# Fitting a nanobody to a DUF551 domain-containing protein

The surface covered by the nanobody on this DUF551 domain-containing protein was mostly loop, with a few strand residues, and mixed acidic side chains with exposed aromatic rings. All structures and binding outcomes described here were computed, and none came from an assay.

Target sequence: MINRIKLEHILEYARQQRHIGQHCKIPPGDMVEIMEIAMRKAGNSPVTPDGWISCSERMPEKYDFDIWVFSPSRGVLDGLQWDGSMFTDDEYQFVIHDATHWMRKVYPAAPQQDGE

Starting nanobody: QLQLVESGGGLVQAGGSLRLSCTASGFTSRMGWFRQGPGKEREFVASINIKKGITYYADSVKGRFTISRDNAKNTLYLQMNSLKSEDTAVYYCAAAQKTRGYGGGTYSRTIYWGKGTRVTVSS

Numbering runs sequentially along each chain, without an antibody scheme. At the start, target F65 lay among binder R30, F34, S47, A94, A96 and I111, and target Y63 rested against binder F44 and Y56. Binder R42 formed a salt bridge with target D66, as did binder R30 and R109 with target D90. A script made each design by mutating the best one so far, called the parent sequence.

## 1. Y to W at position 56

Y to W at position 56, compared with the parent sequence, was predicted to preserve affinity. The tyrosine, just past CDR2, lay against target Y63, and the larger indole kept that contact while reaching target K62. Elsewhere, binder R109 lost its salt bridge to target D90. The mutation was not kept.

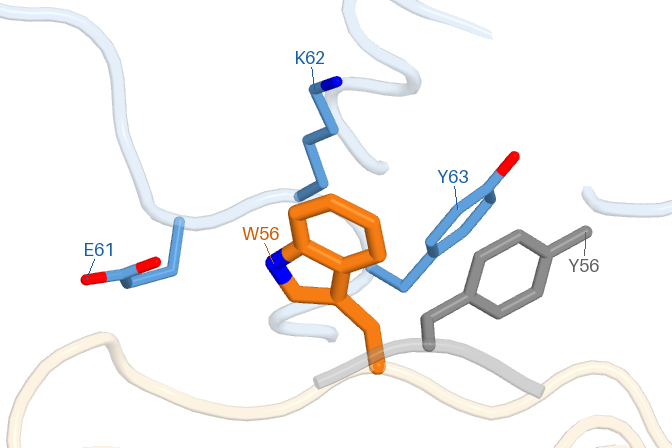
Y to W at position 56, with the old side chain gray, the new one orange, and target E61, K62 and Y63 blue. Throughout, dashed lines are the polar contacts of just the one model drawn; only those that persist from model to model count as bonds in the text.

## 2. G to N at position 32 and K to H at position 98

In the modelled complex, G to N at position 32 with K to H at position 98 was a strongly affinity-reducing change. The glycine had grazed target F65, and the CDR3 lysine had brushed target D89 and E91. The variant had no reliable placement and was dropped. Asparagine may have crowded F65, but neither mutation was tested alone.

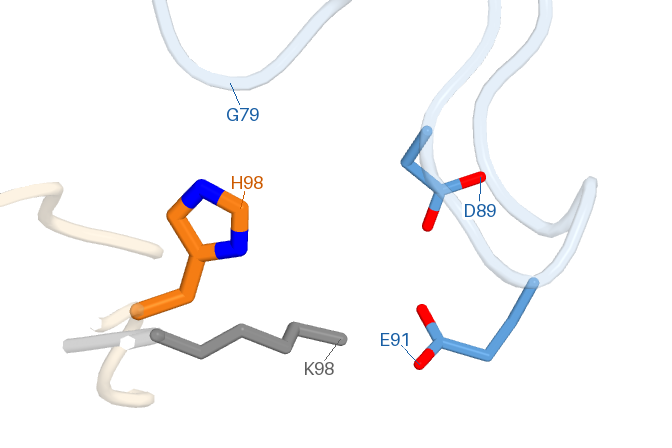
K to H at position 98, overlaid on the parent's pose, with target G79, D89 and E91.

## 3. K to L at position 52

K to L at position 52 appeared to have no real effect on predicted binding. This CDR2 lysine only skimmed target D90, and leucine made no lasting contact, so the charge probably contributed little in this pose. The parent sequence stood.

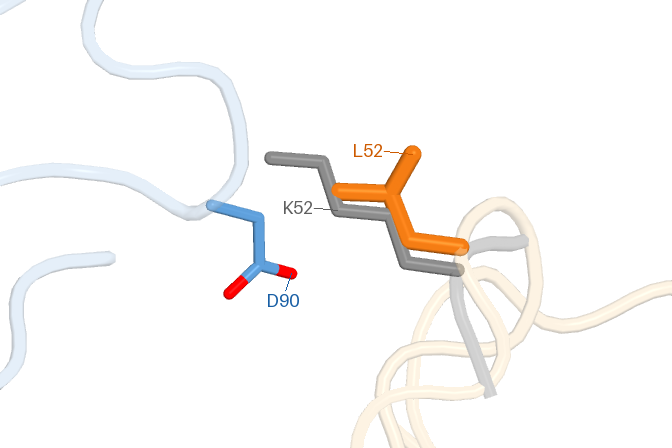
K to L at position 52, with target D90.

## 4. Y to K at position 56

With Y to K at position 56, the binder was expected to underperform the parent sequence. The tyrosine had leaned on target Y63, whereas the lysine variant could not be placed with confidence. A flexible, charged chain was presumably a poor substitute for a flat ring, and tyrosine stayed.

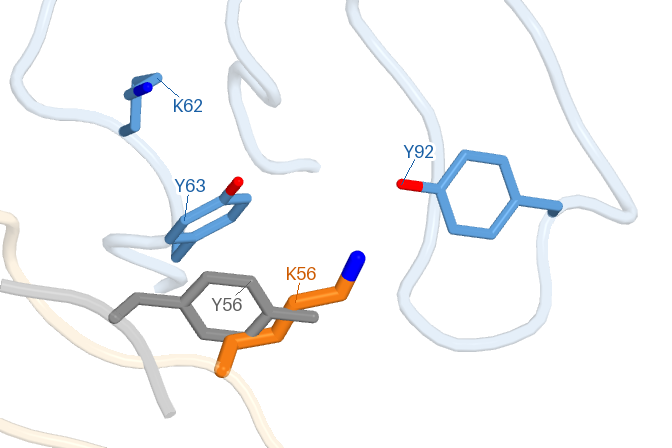
Y to K at position 56, with target K62, Y63 and Y92.

## 5. R to F at position 30

Under R to F at position 30, the computed interaction was strongly disfavoured. This CDR1 arginine had both lain against target F65 and paired with target D90. Phenylalanine could offer packing but no charge, which may be why no convincing pose emerged. The mutation was discarded.

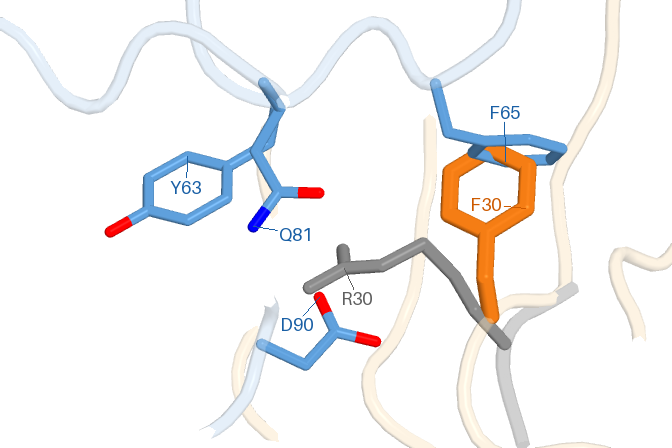
R to F at position 30, overlaid on the parent's pose, with target Y63, F65, Q81 and D90.

## 6. S to I at position 47

For S to I at position 47, the upshot was that predicted binding deteriorated. The serine, just before CDR2, had hydrogen-bonded to the backbone of target Y63 and touched target F65. Isoleucine has no hydroxyl and may have been too bulky there, though its pose was uncertain. Serine was retained.

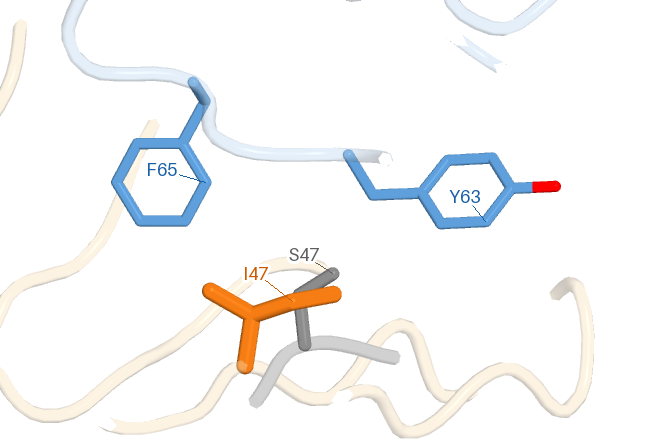
S to I at position 47, with target Y63 and F65.

## 7. G to F at position 32 and R to E at position 109

G to F at position 32 with R to E at position 109 was predicted to reduce affinity greatly. The CDR3 arginine had hydrogen-bonded with target D78, G79 and Q81 and paired with D90. Glutamate might have been repelled by those acids, or the ring replacing glycine might have collided with target F65. The design gave no dependable pose, left the two causes unresolved and was dropped.

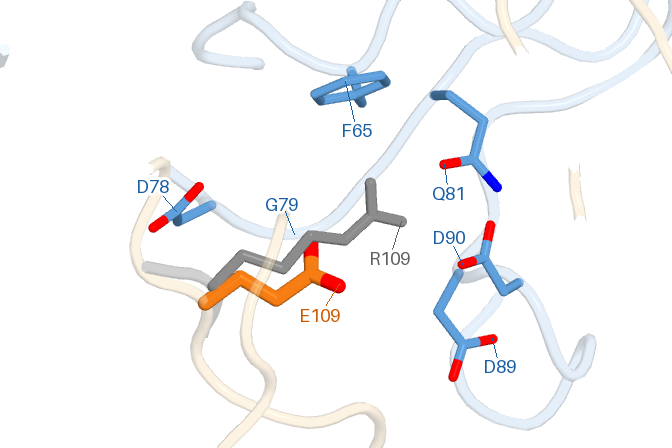
R to E at position 109, overlaid on the parent's pose, with target D78, G79, Q81 and D90.

## 8. Y to V at position 56

In the computed complex, Y to V at position 56 was an affinity-reducing change. The pose was unsettled, but valine was probably too short to cover target Y63 as tyrosine had. Of the replacements here, only tryptophan had held level, suggesting a need for an aromatic face. The parent sequence was unchanged.

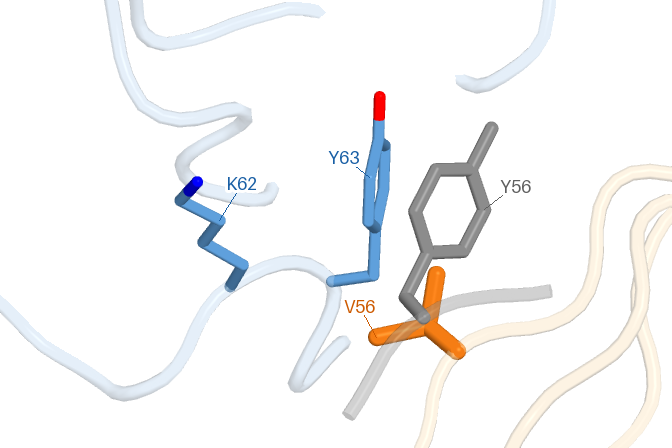
Y to V at position 56, with target K62 and Y63.

## 9. G to T at position 101

G to T at position 101 appeared to improve predicted binding. Neither residue at this CDR3 position made steady contact with the target. Elsewhere, binder R30 gained packing against target Y63, while binder R109 lost its salt bridge to target D90. Threonine may have restricted the glycine-rich loop, but the contacts did not clearly explain the gain. This design became the parent sequence.

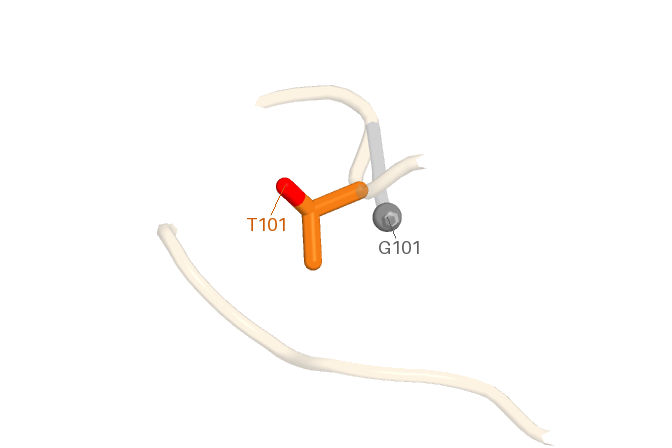
G to T at position 101, with no target residue near enough to draw.

## 10. I to V at position 50 and I to T at position 54

Carrying I to V at position 50 and I to T at position 54, the binder was expected to fall far short of the parent sequence. Neither CDR2 isoleucine had consistently touched the target, so contacts did not account for the loss of a credible pose. The smaller side chains perhaps supported the loop less well. Both mutations were dropped.

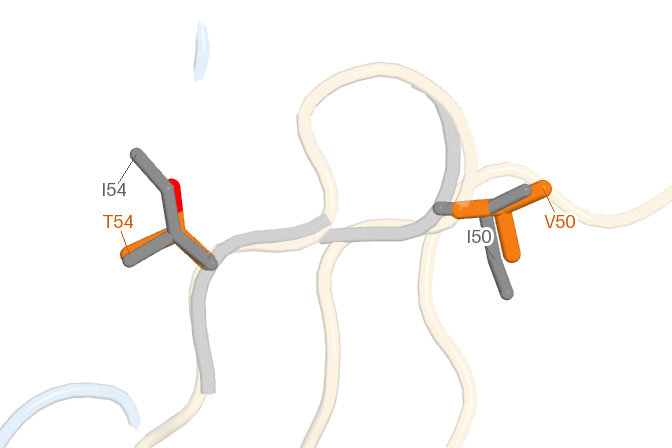
I to V at position 50 and I to T at position 54, overlaid on the parent's pose, with no target residue in range.

## 11. A to V at position 96

Under A to V at position 96, the modelled interaction was heavily disfavoured. The alanine, at the base of CDR3, had sat directly against target F65. Valine branches close to the backbone and may have crowded that ring, although there was no trustworthy pose to inspect. It was not carried forward.

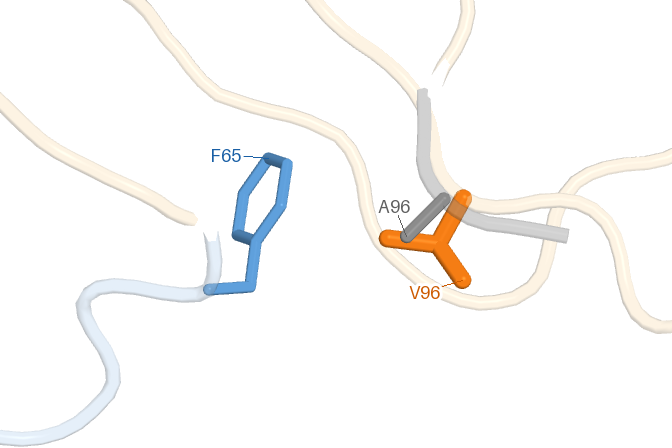
A to V at position 96, overlaid on the parent's pose, with target F65.

## 12. Y to L at position 112

The result for Y to L at position 112 was that predicted binding deteriorated sharply. This tyrosine at the end of CDR3 had no persistent target contact, yet the variant could not be positioned reliably. The interface offered no explanation, though the ring may have braced the nanobody itself. Tyrosine stayed.

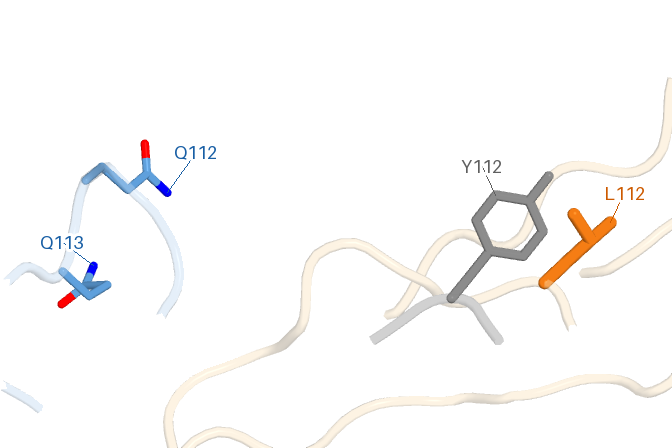
Y to L at binder position 112, with target Q112 and Q113.

## 13. S to T at position 108

S to T at position 108, relative to the parent sequence, was predicted to reduce affinity severely. The CDR3 serine had hydrogen-bonded to target D78. Threonine keeps a hydroxyl, so its extra methyl may have disturbed the bond's geometry or the loop's shape. No firm pose was found, and the mutation was set aside.

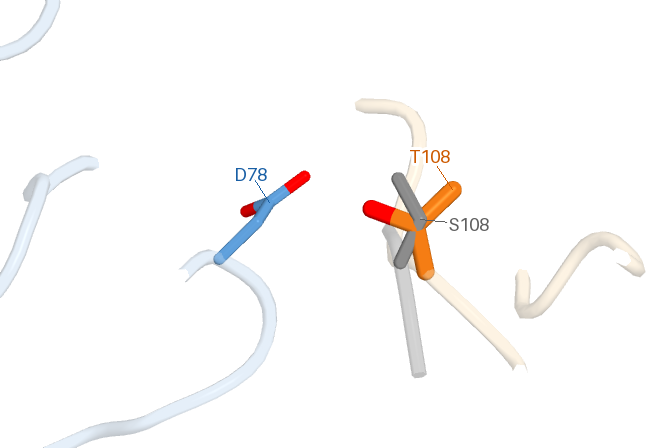
S to T at position 108, overlaid on the parent's pose, with target D78.

## 14. R to Q at position 109 and I to T at position 111

For the modelled complex, R to Q at position 109 with I to T at position 111 was a strongly affinity-reducing change. The arginine had touched target G79 and hydrogen-bonded to Q81, while the isoleucine had nestled against target F65, D66 and K105. Losing nonpolar surface beside F65 was a plausible cause, but the mutations came together and the pose was indeterminate. Neither was kept.

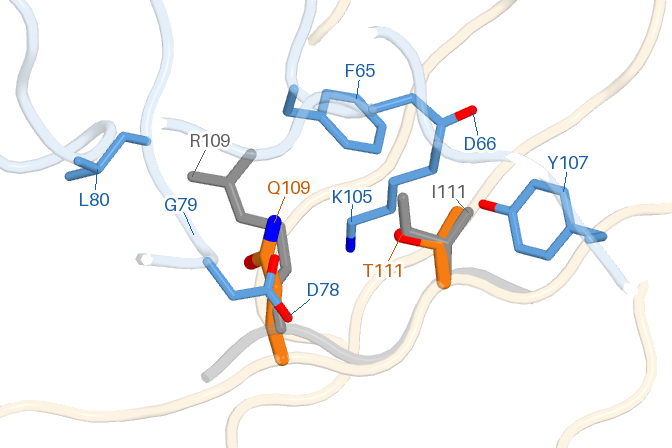
R to Q at position 109 and I to T at position 111, with target F65, D66, D78, G79 and K105.

## 15. R to N at position 30

R to N at position 30 appeared to impair predicted binding badly. In this parent sequence, the arginine lay across target Y63 and F65 and still paired with D90. Like phenylalanine, asparagine gave no secure pose, suggesting that the position needed reach together with positive charge. Arginine remained.

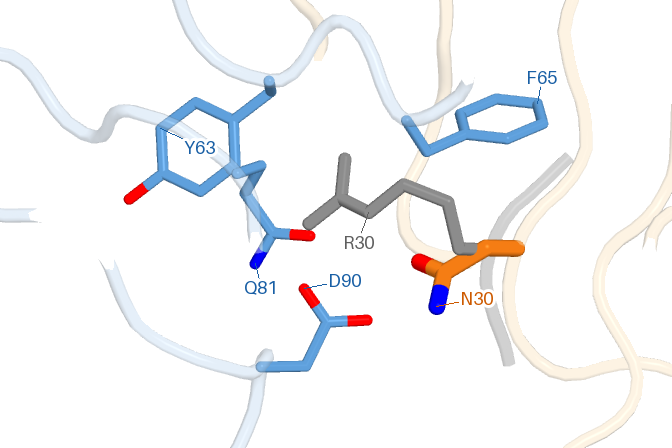
R to N at position 30, overlaid on the parent's pose, with target Y63, F65, Q81 and D90.

## 16. A to E at position 96 and R to T at position 109

With A to E at position 96 and R to T at position 109, the binder was predicted to outbind the parent sequence by a wide margin. The pose shifted. Where the arginine had met target G79 and Q81, threonine packed against target D78, bonded to it through both backbone and side chain, and hydrogen-bonded to target K105.

Binder R30 took over the vacated site, hydrogen-bonding to target Q81 and the G79 backbone and packing against D90, while leaving Y63. Binder R42 lost its bond to the target K105 backbone, and binder F44 parted from target E61.

The glutamate gave up alanine's contact with target F65 and sat near the like-charged target D78, so its own contacts did not explain the gain. The rearrangement probably did, but neither mutation could be credited alone. Both entered the parent sequence.

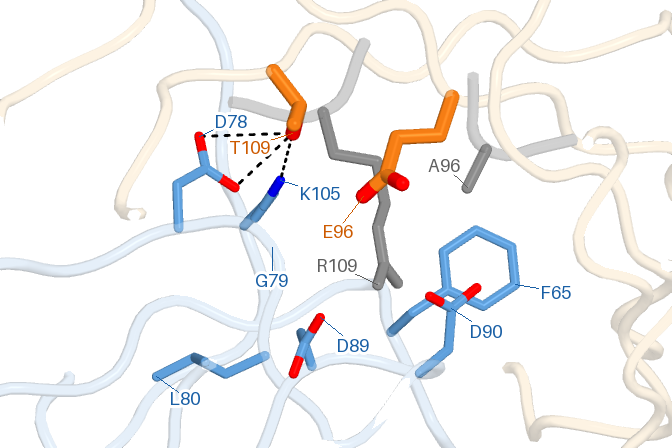
A to E at position 96 and R to T at position 109, with target F65, D78, G79, D90 and K105.

## 17. T to N at position 109

Under T to N at position 109, the computed interaction was essentially unaffected. Asparagine still lay against target D78 and bonded through its backbone to D78 and K105, but lacked threonine's side-chain bonds. Binder W113 gained a hydrogen bond to target Y107, while the binder's own Y107 left target G79. These exchanges apparently balanced, and threonine was retained.

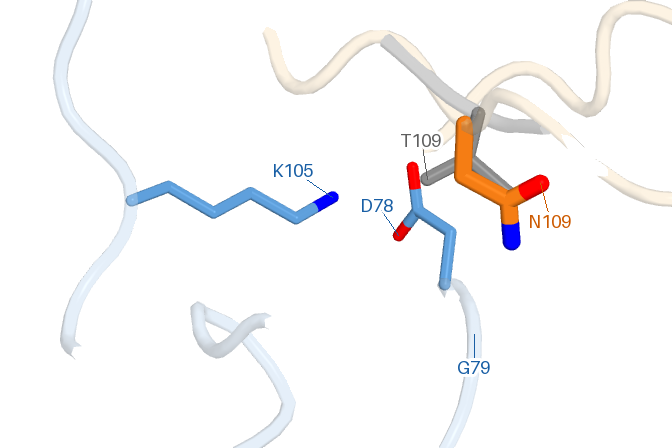
T to N at position 109, with target D78, G79 and K105.

## What the target wants from a binder

The best overall was design 16, predicted to bind far better than the start, with a confidently modelled interface. It carried A to E at position 96, G to T at position 101 and R to T at position 109.

Final nanobody: QLQLVESGGGLVQAGGSLRLSCTASGFTSRMGWFRQGPGKEREFVASINIKKGITYYADSVKGRFTISRDNAKNTLYLQMNSLKSEDTAVYYCAAEQKTRTYGGGTYSTTIYWGKGTRVTVSS

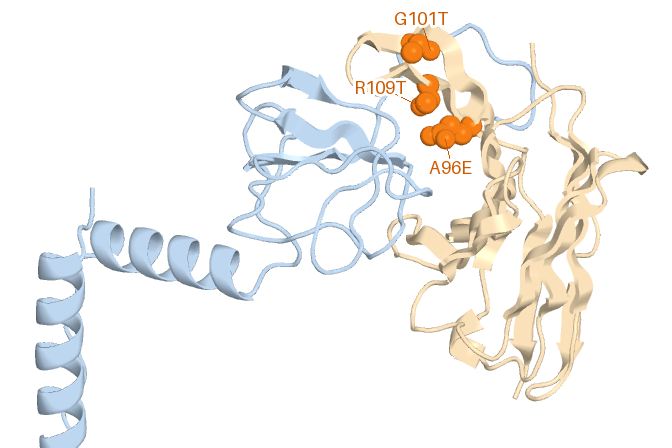
The final complex, with the target pale blue, the binder pale orange and the side chains that differ from the start as orange spheres.

The predictions favoured enclosing target F65 with binder F34, F44 and I111 and the small S47 and A94, and placing an aromatic ring at binder position 56 against target Y63. Around that core they favoured complementary charges, with binder R30 on target D90, R42 on target D66 and, in the final pose, K52 on target E91 and D59 on target K62. Alongside E96, a compact, neutral polar residue at binder position 109, threonine or asparagine, suited target D78 and K105. Binder T101 helped without steady contact.

The predictions argued against replacing binder R30, removing the ring at position 56, or putting β-branched residues at 47, 96 or 108. Larger residues at 32, a polar one at 111 and smaller ones at 50 and 54 were also disfavoured, though only tested in paired mutations. Nor did the predictions treat residues outside the interface as free to change, since replacing binder Y112 alone was very costly.